The target is the phage head closure protein.

Target sequence: MAYHFNNKIEILGMKSMINDEGGFEEIETTIFKPWADIKTMRASEFEAMGFTVTSVLIRFIIRYRKGIELDHKVKYNGDMYKIESFENDDGKNHTITIFAKAFA

Starting minibinder sequence: MKMSKEEKDELKQDTLQLVLWIANGGDPSEEEKEKKEKELEKELKKLGLEKEFKELMKYARKINKGDEKAYEKLYDVEDKIIKRIMKVPEQ

Folding the sequences together gives this model.
């Protein structure tokens, strides 16, 4: 209801590709590009969840879908963010909140 | 036709919100969702997007039924709709 999906982000993950020798190699690639609402969290909230406050901590809210993993990354505005956690908001398959921090 | 920046942003948000309601559920009753769908169809028809909007709603309903293959098609048509909205000349 109070979402502003104003920001296009990229979710990146590893994809297996066949190389020139017929073997497999893994390449980091964009899996999908959702519209996201981006909200800051208070530093105290991040610390209570076990995160450090030494880097930028950002909350990306997207419409629910399967296929997001903790080893994925978020690219936004040319910057890369490590996914610290994500949750199915209220368990209702409505939205996902991704908690991410910028790489230092 | 011309739209204010605020009107373009509202149409964009309304479109993305309706997709959320149709694909992933939401608080509005089915009657309210249907009314909003008709309103957006009318508005997007003015921009030549009636076909794209019908496709968007089709894919959103497929996602609601668990068809995860519809995500990529939904994203593609949604992006087309949003790009067209944002290209409307401003007042």
């Amino acid at each position: 209801m109070a979402y502003h999906f104003n920001n296009k982000i990229e979710i990146l993950g590893m994809k297996s590709m066949i190389n020139d020798e017929g073997g497999f190699e893994e390449i980091e690639t964009t899996i999908f590009k959702p519209w996201a609402d981006i909200k800051t969290m208070r530093a105290s909230e991040f610390e209570a969840m076990g995160f450090t406050v030494t880097s930028v901590l950002i909350r990306f809210i997207i419409r629910y879908r399967k296929g997001i993993e903790l080893d994925h990354k978020v690219k936004y505005n040319g910057d890369m963010y490590k996914i610290e956690s994500f949750e199915n908001d209220d368990g209702k398959n409505h939205t996902i909140t991704i908690f991410a921090k910028a790489f230092a | 036709m011309k739209m204010s920046k605020e009107e373009k942003d509202e149409l964009k948000q309304d479109t993305l919100q309706l997709v959320l309601w149709i694909a992933n559920g939401g608080d509005p009753s089915e009657e309210e969702k249907e009314k909003k769908e008709k309103e957006l169809e009318k508005e997007l028809k003015k921009l030549g997007l009636e076909k794209e909007f019908k496709e968007l709603m089709k894919y959103a309903r497929k996602i609601n039924k668990g068809d995860e293959k519809a995500y990529e098609k939904l994203y593609d048509v949604e992006d087309k709709i949003i790009k067209r909205i944002m290209k409307v000349p401003e007042q």

All structures and effects described here are computational predictions, and none has been checked by experiment.

The first round makes E72K/E78R in the starting binder and yields a far poorer predicted binder. Both glutamates lie on helix 4, where E72 forms a salt bridge with target R65 and E78 with target R63. The variant cannot be placed reliably on the target, plausibly because positive side chains now face those arginines. The starting sequence remains the working design.

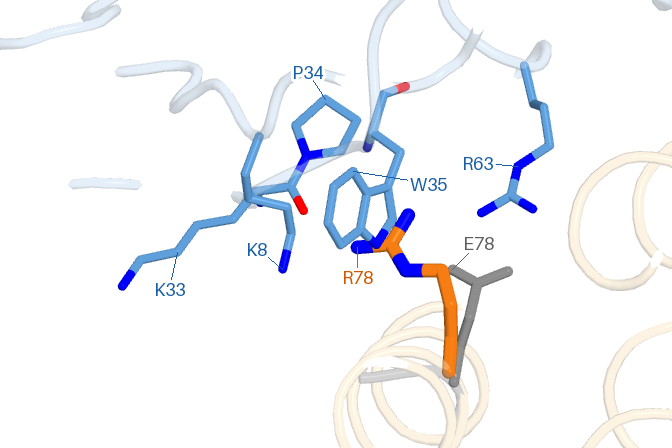
E78R overlaid on the earlier pose, with the old side chain gray, the new one orange and target residues, including W35 and R63, blue. These views use one predicted model apiece and draw its polar contacts as dashes; the text goes by what most predictions agree on, which may be fewer bonds.

Q13W/G26S also makes a much poorer predicted binder. On helix 1, Q13 rests against target H4 and hydrogen bonds to target N6 and the backbone of F5, whereas the binder's loop residue G26 only grazes target H94. No dependable pose emerges. Tryptophan may be too bulky to replace the amide, although the two mutations are not separated.

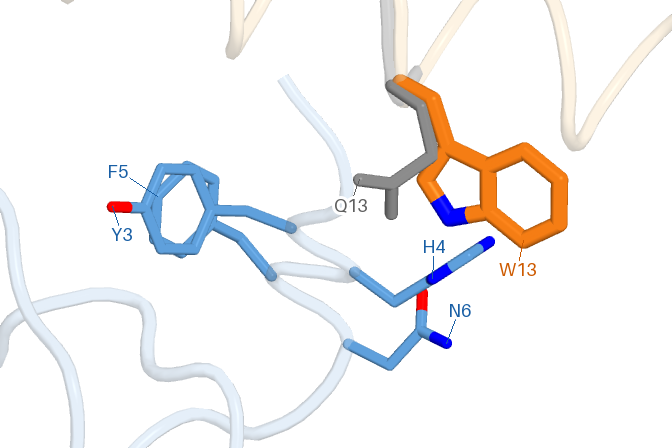
Q13W overlaid on the earlier pose, beside target Y3, H4, F5 and N6.

With K12F/V19T/G26A/D79S, the design is a far poorer predicted binder. In the working design, K12 lies against target W35 and V19 against target R63, while D79 pairs with target K8 and hydrogen bonds to W35. The variant's placement is uncertain, and disturbing both helices around the target tryptophan is one possible cause.

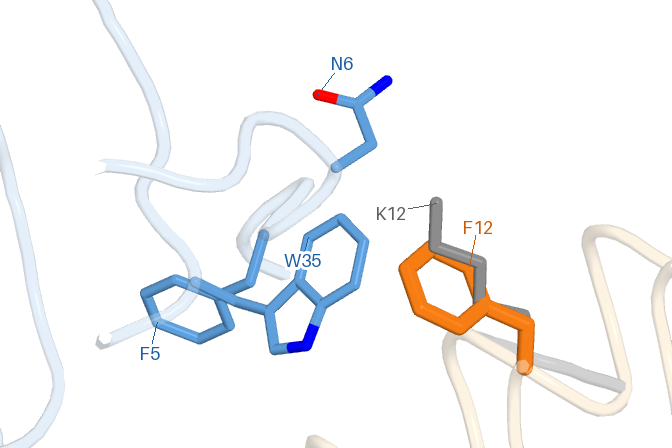
K12F with target F5, N6 and W35.

The next round, Q13E/L20F/L74Y/D79N, gives a much poorer predicted binder. L20 on helix 1 sits among target Y3, F5, R63, H94 and T95, and L74 on helix 4 just reaches R63. Aromatic rings could crowd this region, while E13 loses a side-chain hydrogen bond donor and N79 the charge that paired with target K8. Without a trustworthy pose, these explanations cannot be distinguished.

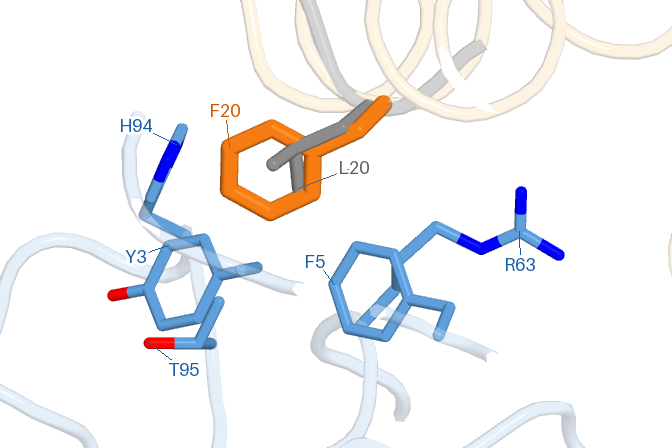
L20F superimposed on the earlier pose, among target Y3, F5, R63, H94 and T95.

A far poorer predicted binder results from L20D/D79Y, and its interface is unresolved. Aspartate would bring a charge into the partly aromatic surroundings of binder L20, where shedding water is probably costly. Tyrosine, meanwhile, cannot reproduce the salt bridge from D79 to target K8.

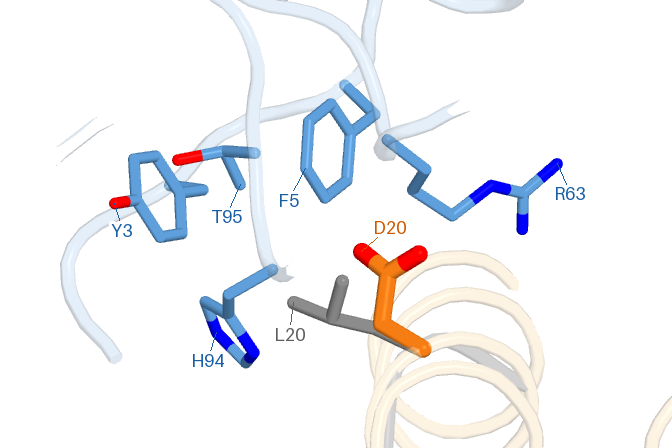
L20D on the earlier pose, with target Y3, F5, R63, H94 and T95.

Q13L/V19F/N24Q/E68A is likewise a much poorer predicted binder, with no settled orientation. Leucine cannot make the side-chain hydrogen bonds of Q13, and alanine gives up the salt bridge between E68 and target K66. The other mutations enlarge V19 beside target R63 and lengthen N24, which hydrogen bonds to the backbone of target N93. Any of these could contribute.

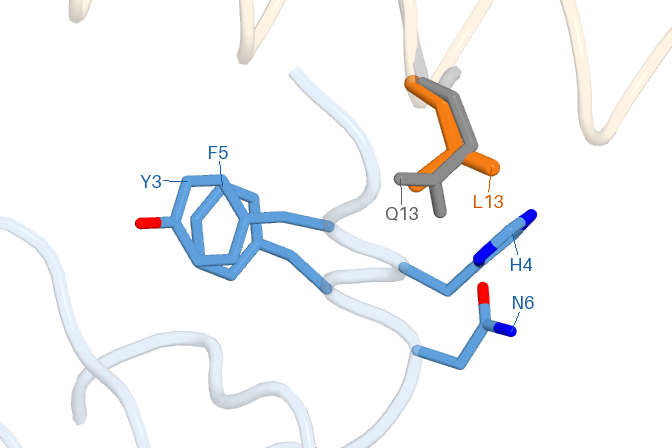
Q13L overlaid on the earlier pose, near target H4, F5 and N6.

Introducing L16W/G25L produces a far poorer predicted binder. L16 fits against target F5 and W35, and G25, in the loop after helix 1, hydrogen bonds through its backbone to target H94. The new contacts cannot be assigned, but tryptophan may overfill the leucine's space, and the loop may need a backbone shape that glycine adopts most easily.

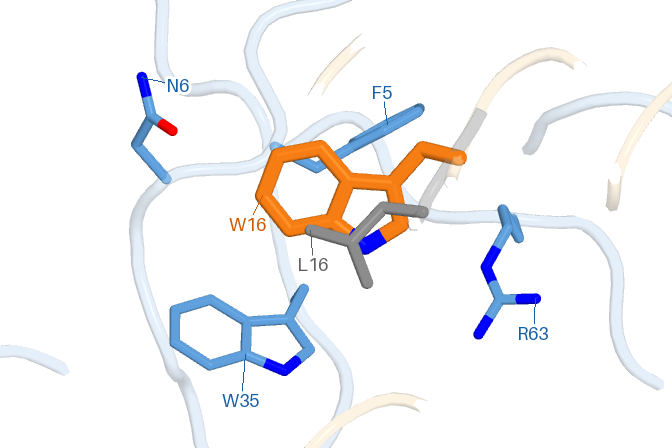
L16W with target F5, N6, W35 and R63.

Q17M/N24D leaves the design a much poorer predicted binder, lacking a credible pose. Q17 has no persistent contact with the target, whereas N24 lies against target H94 and hydrogen bonds to the N93 backbone. If asparagine is the donor in that bond, aspartate could not replace it, though an effect of the methionine cannot be excluded.

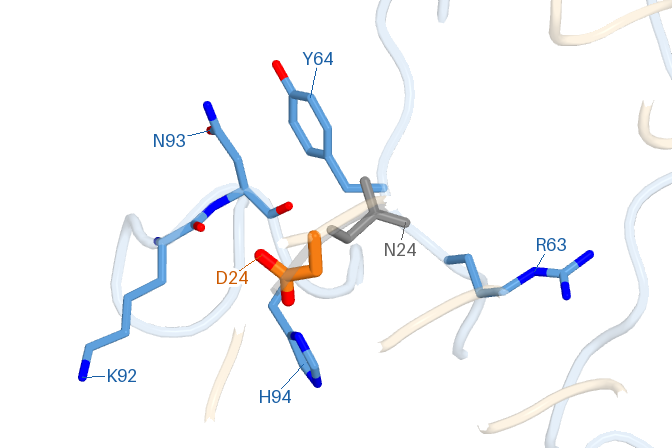
N24D superimposed on the earlier pose, near target K92, N93 and H94.

The combination K12R/Q13N/D14K/N24Y is a far poorer predicted binder. All four positions are on helix 1: K12 meets target W35, Q13 the target's H4 to N6 segment, and N24 target N93 and H94, while D14 has no regular partner. Replacing the small N24 amide with a ring may be disruptive, but the complex is too uncertain to identify a cause.

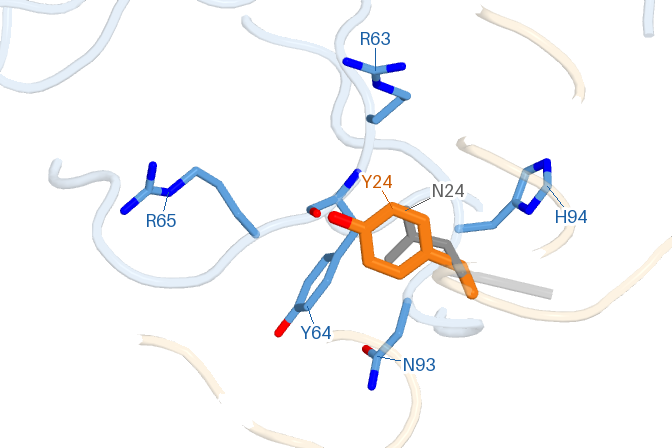
N24Y on the earlier pose, with target R63, Y64, R65, N93 and H94.

After L16A/Q17M/E68Q/Y71F, the design is again a much poorer predicted binder and cannot be positioned with confidence. Alanine removes most of the side chain that met target F5 and W35, and Q68 lacks the charge that paired with target K66. F71 retains the ring that lay on target R65, but not the hydroxyl that presumably bonded to the Y64 backbone. Several losses may add up here.

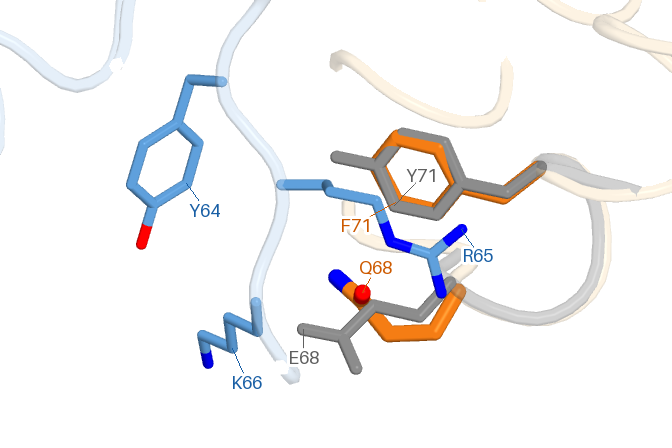
Y71F and E68Q overlaid on the earlier pose, beside target Y64, R65 and K66.

Y71M/D79M gives a far poorer predicted binder. These helix 4 residues made polar contacts, Y71 with the backbone of target Y64 and D79 with target K8 and W35. No reliable arrangement is found for the variant, perhaps because methionines offer little to this basic part of the target.

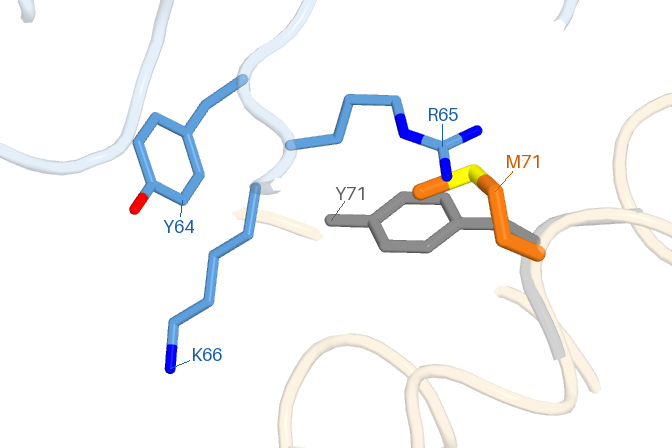
Y71M on the earlier pose, with target Y64, R65 and K66.

V19W/L20F turns the design into a much poorer predicted binder. The original neighbours on helix 1 both touch target R63, and L20 also reaches target Y3, F5, H94 and T95. The new interface is undefined, but two large rings may simply prevent the helix from seating.

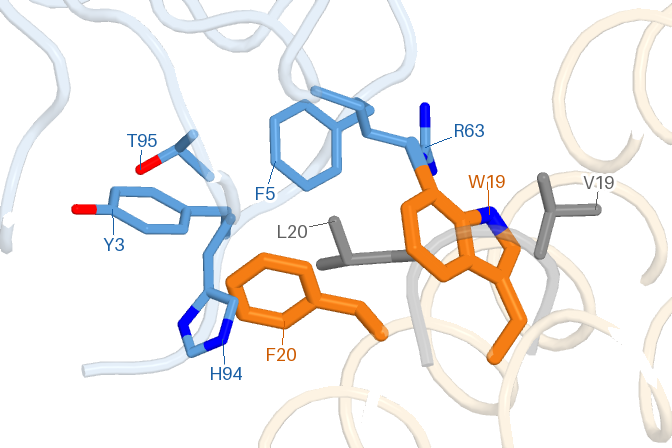
L20F and V19W with target Y3, F5, R63, H94 and T95.

Q17Y/K83D yields a better predicted binder and becomes the working design. Where Q17 had no lasting contact, Y17 lies against target Y3 and F5 and hydrogen bonds to the Y3 backbone. Position 83 has no stable target partner before or after. The contacts therefore point to the tyrosine, whose ring and hydroxyl suit aromatic neighbours and accessible backbone, although neither mutation is tested alone. Nearby, K12 gains a hydrogen bond to target N6, Q13 gains packing against target F5, and L16 shifts from F5 to target R63. V19 loses its contact with R63, as does L20 with target Y3.

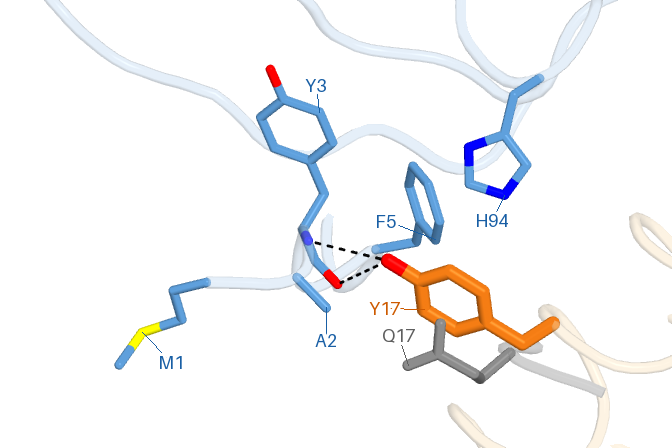
Q17Y with target M1, A2, Y3, F5 and H94.

On this new background, K12L/Q13D/Y71E/D79S is a far poorer predicted binder. K12 and Q13 both hydrogen bonded to target N6, Y71 rested on target R65, and D79 paired with target K8. The variant has no dependable pose. Altering polar contacts on both helices at once is a plausible explanation, but no single mutation can be blamed.

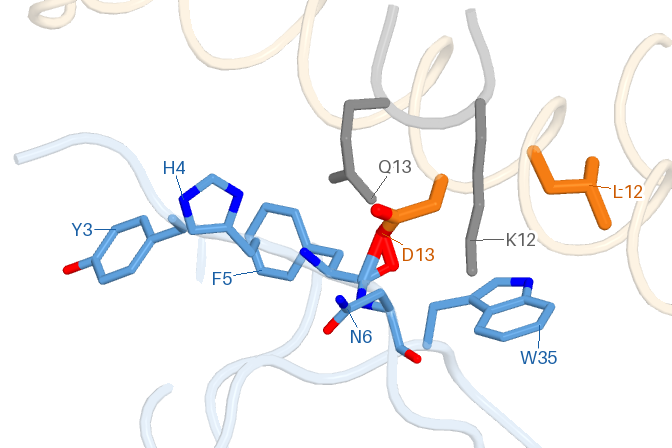
Q13D and K12L with target Y3, H4, F5, N6 and W35.

A much poorer predicted binder also comes from K12Y/L16D/L20Q/E68Q. The leucines supplied nonpolar packing, L16 against target W35 and R63 and L20 against target R63 and H94. Polar replacements probably serve this surface badly, and the binder's links to target N6 and K66 are put at risk as well. The resulting contacts cannot be established.

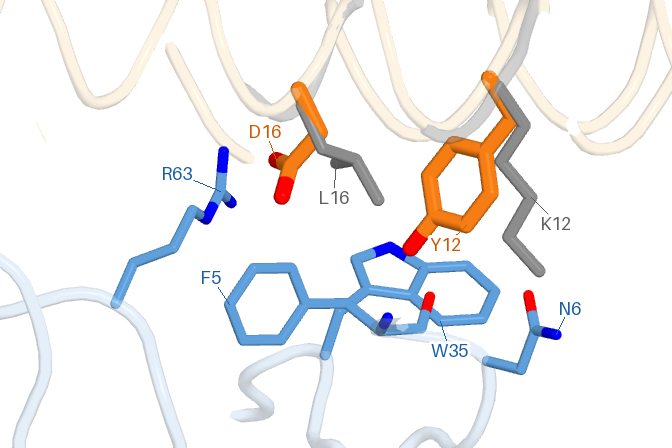
K12Y and L16D overlaid on the earlier pose, with target F5, N6, W35 and R63.

Q13H/L20M is a poorer predicted binder and is not retained. H13 preserves the packing on target H4 and F5 and the bond to the F5 backbone, but loses the hydrogen bond to target N6. M20 meets target R63 and H94 just as leucine did. The missing N6 bond is the likeliest cost, apparently not offset by new contacts from binder K12 to the target F5 backbone and from binder L16 to F5.

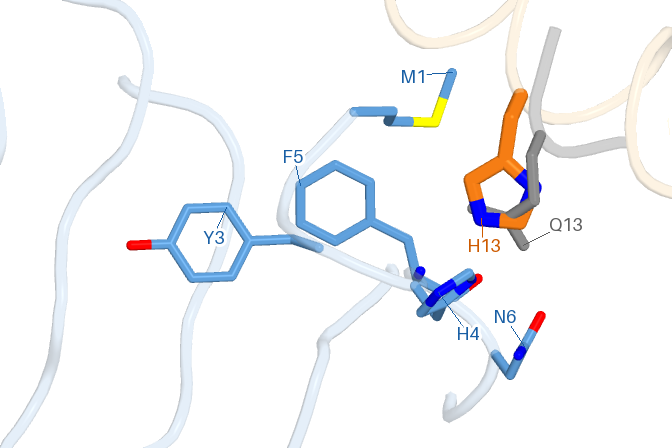
Q13H with target M1, Y3, H4, F5 and N6.

With Q13N/L20M/Y71D/I82L, the design is a better predicted binder, and all four mutations are carried forward. N13 keeps the hydrogen bonds to target N6 and the F5 backbone, though it no longer packs against F5. D71 exchanges the tyrosine's contact with target R65 for a salt bridge to target K66, while M20 and L82 keep their predecessors' partners.

Elsewhere, binder D9 now touches target N6 and K12 bonds to the target F5 backbone. L16 moves from target W35 to F5 and loses its backbone bond to target R63, and Y75 loses a hydrogen bond to target R65. The added charge pair and the preserved amide could explain the gain, but neither is isolated. Since L20M and Q13N each appeared in a poorer combination, a rejected round evidently need not condemn all its mutations.

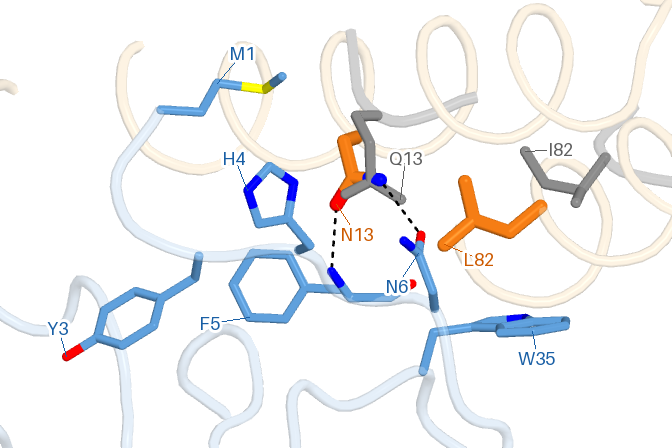
Q13N and I82L with target H4, F5, N6 and W35 among the residues drawn.

N13D/V19A makes the working design a far poorer predicted binder and is discarded. D13 hydrogen bonds to target H4 in place of N6 and the F5 backbone, and A19 no longer reaches target R63. Binder K12 loses its contacts with target N6 and W35, and Y17 its bond to the target Y3 backbone, although Y75 gains one to the target Y64 backbone. Aspartate resembles asparagine in shape but lacks its donor, which may unsettle this network. The smaller residue at 19 could also contribute.

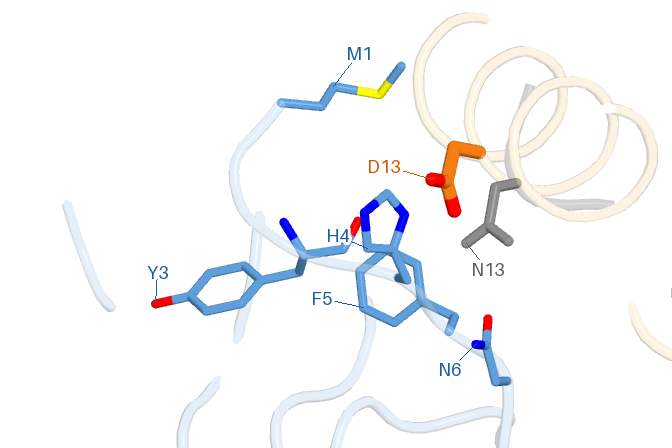
N13D with target M1, Y3, H4, F5 and N6.

N24D/Y75Q gives a much poorer predicted binder. D24 loses the asparagine's hold on target N93 and only brushes target K92 and H94. Q75 still lies against target R65 and hydrogen bonds to it, but gives up the tyrosine's contacts with target F32 and the K66 backbone. Binder Y17 also loses its packing on target F5, G25 its bond to target H94, and E78 its salt bridge to target R65, suggesting a wider loosening of the interface.

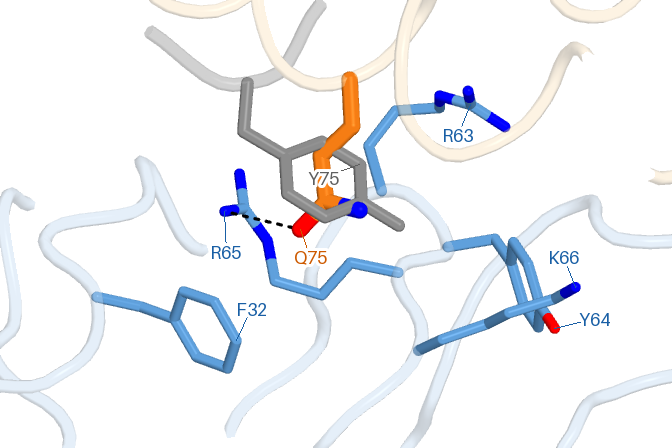
Y75Q with target F32, R63, Y64, R65 and K66.

The best design overall is thus the working design carrying Q13N/Q17Y/L20M/Y71D/I82L/K83D. It is a far better predicted binder than the start, and its interface is modelled with confidence.

Final sequence: MKMSKEEKDELKNDTLYLVMWIANGGDPSEEEKEKKEKELEKELKKLGLEKEFKELMKYARKINKGDEKADEKLYDVEDKILDRIMKVPEQ

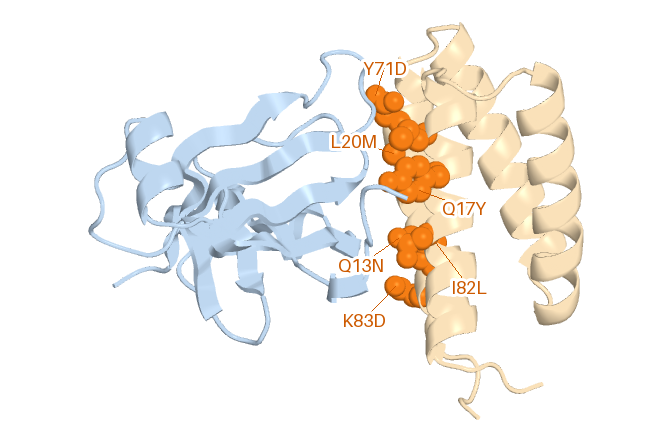
The final complex, with the target pale blue, the binder pale orange and side chains that differ from the start as orange spheres.

The predictions favor a binder that engages this target with two chemically distinct helices. On helix 1, they favor a neutral amide at 13 to bond with target N6 and the F5 backbone, supported by lysine at 12, and a tyrosine at 17 to reach target Y3 and F5. Moderately sized nonpolar residues at 16, 19 and 20 cover target F5, R63 and H94. Asparagine at 24 and glycine at 25 hold the end of the helix to target N93 and H94.

On helix 4, the favored surface is largely acidic. In the final model, binder E68 and D71 pair with target K66, E78 with target R63 and R65, and D79 with R65. D83, which had no partner when introduced, pairs with target K8 and hydrogen bonds to W35. Among these charges, binder Y75 lies against target F32 and R65, while L82 and M86 cover target W35.

The predictions disfavor positive charges facing the target's arginines, large rings at binder positions 16, 19 and 20, polar residues at 16 and 20, acids in place of the amides at 13 and 24, and loss of the acid at 79 or the ring at 75. Because every round combines mutations, these preferences are inferred from contacts and recurring patterns, and none is established for a single position.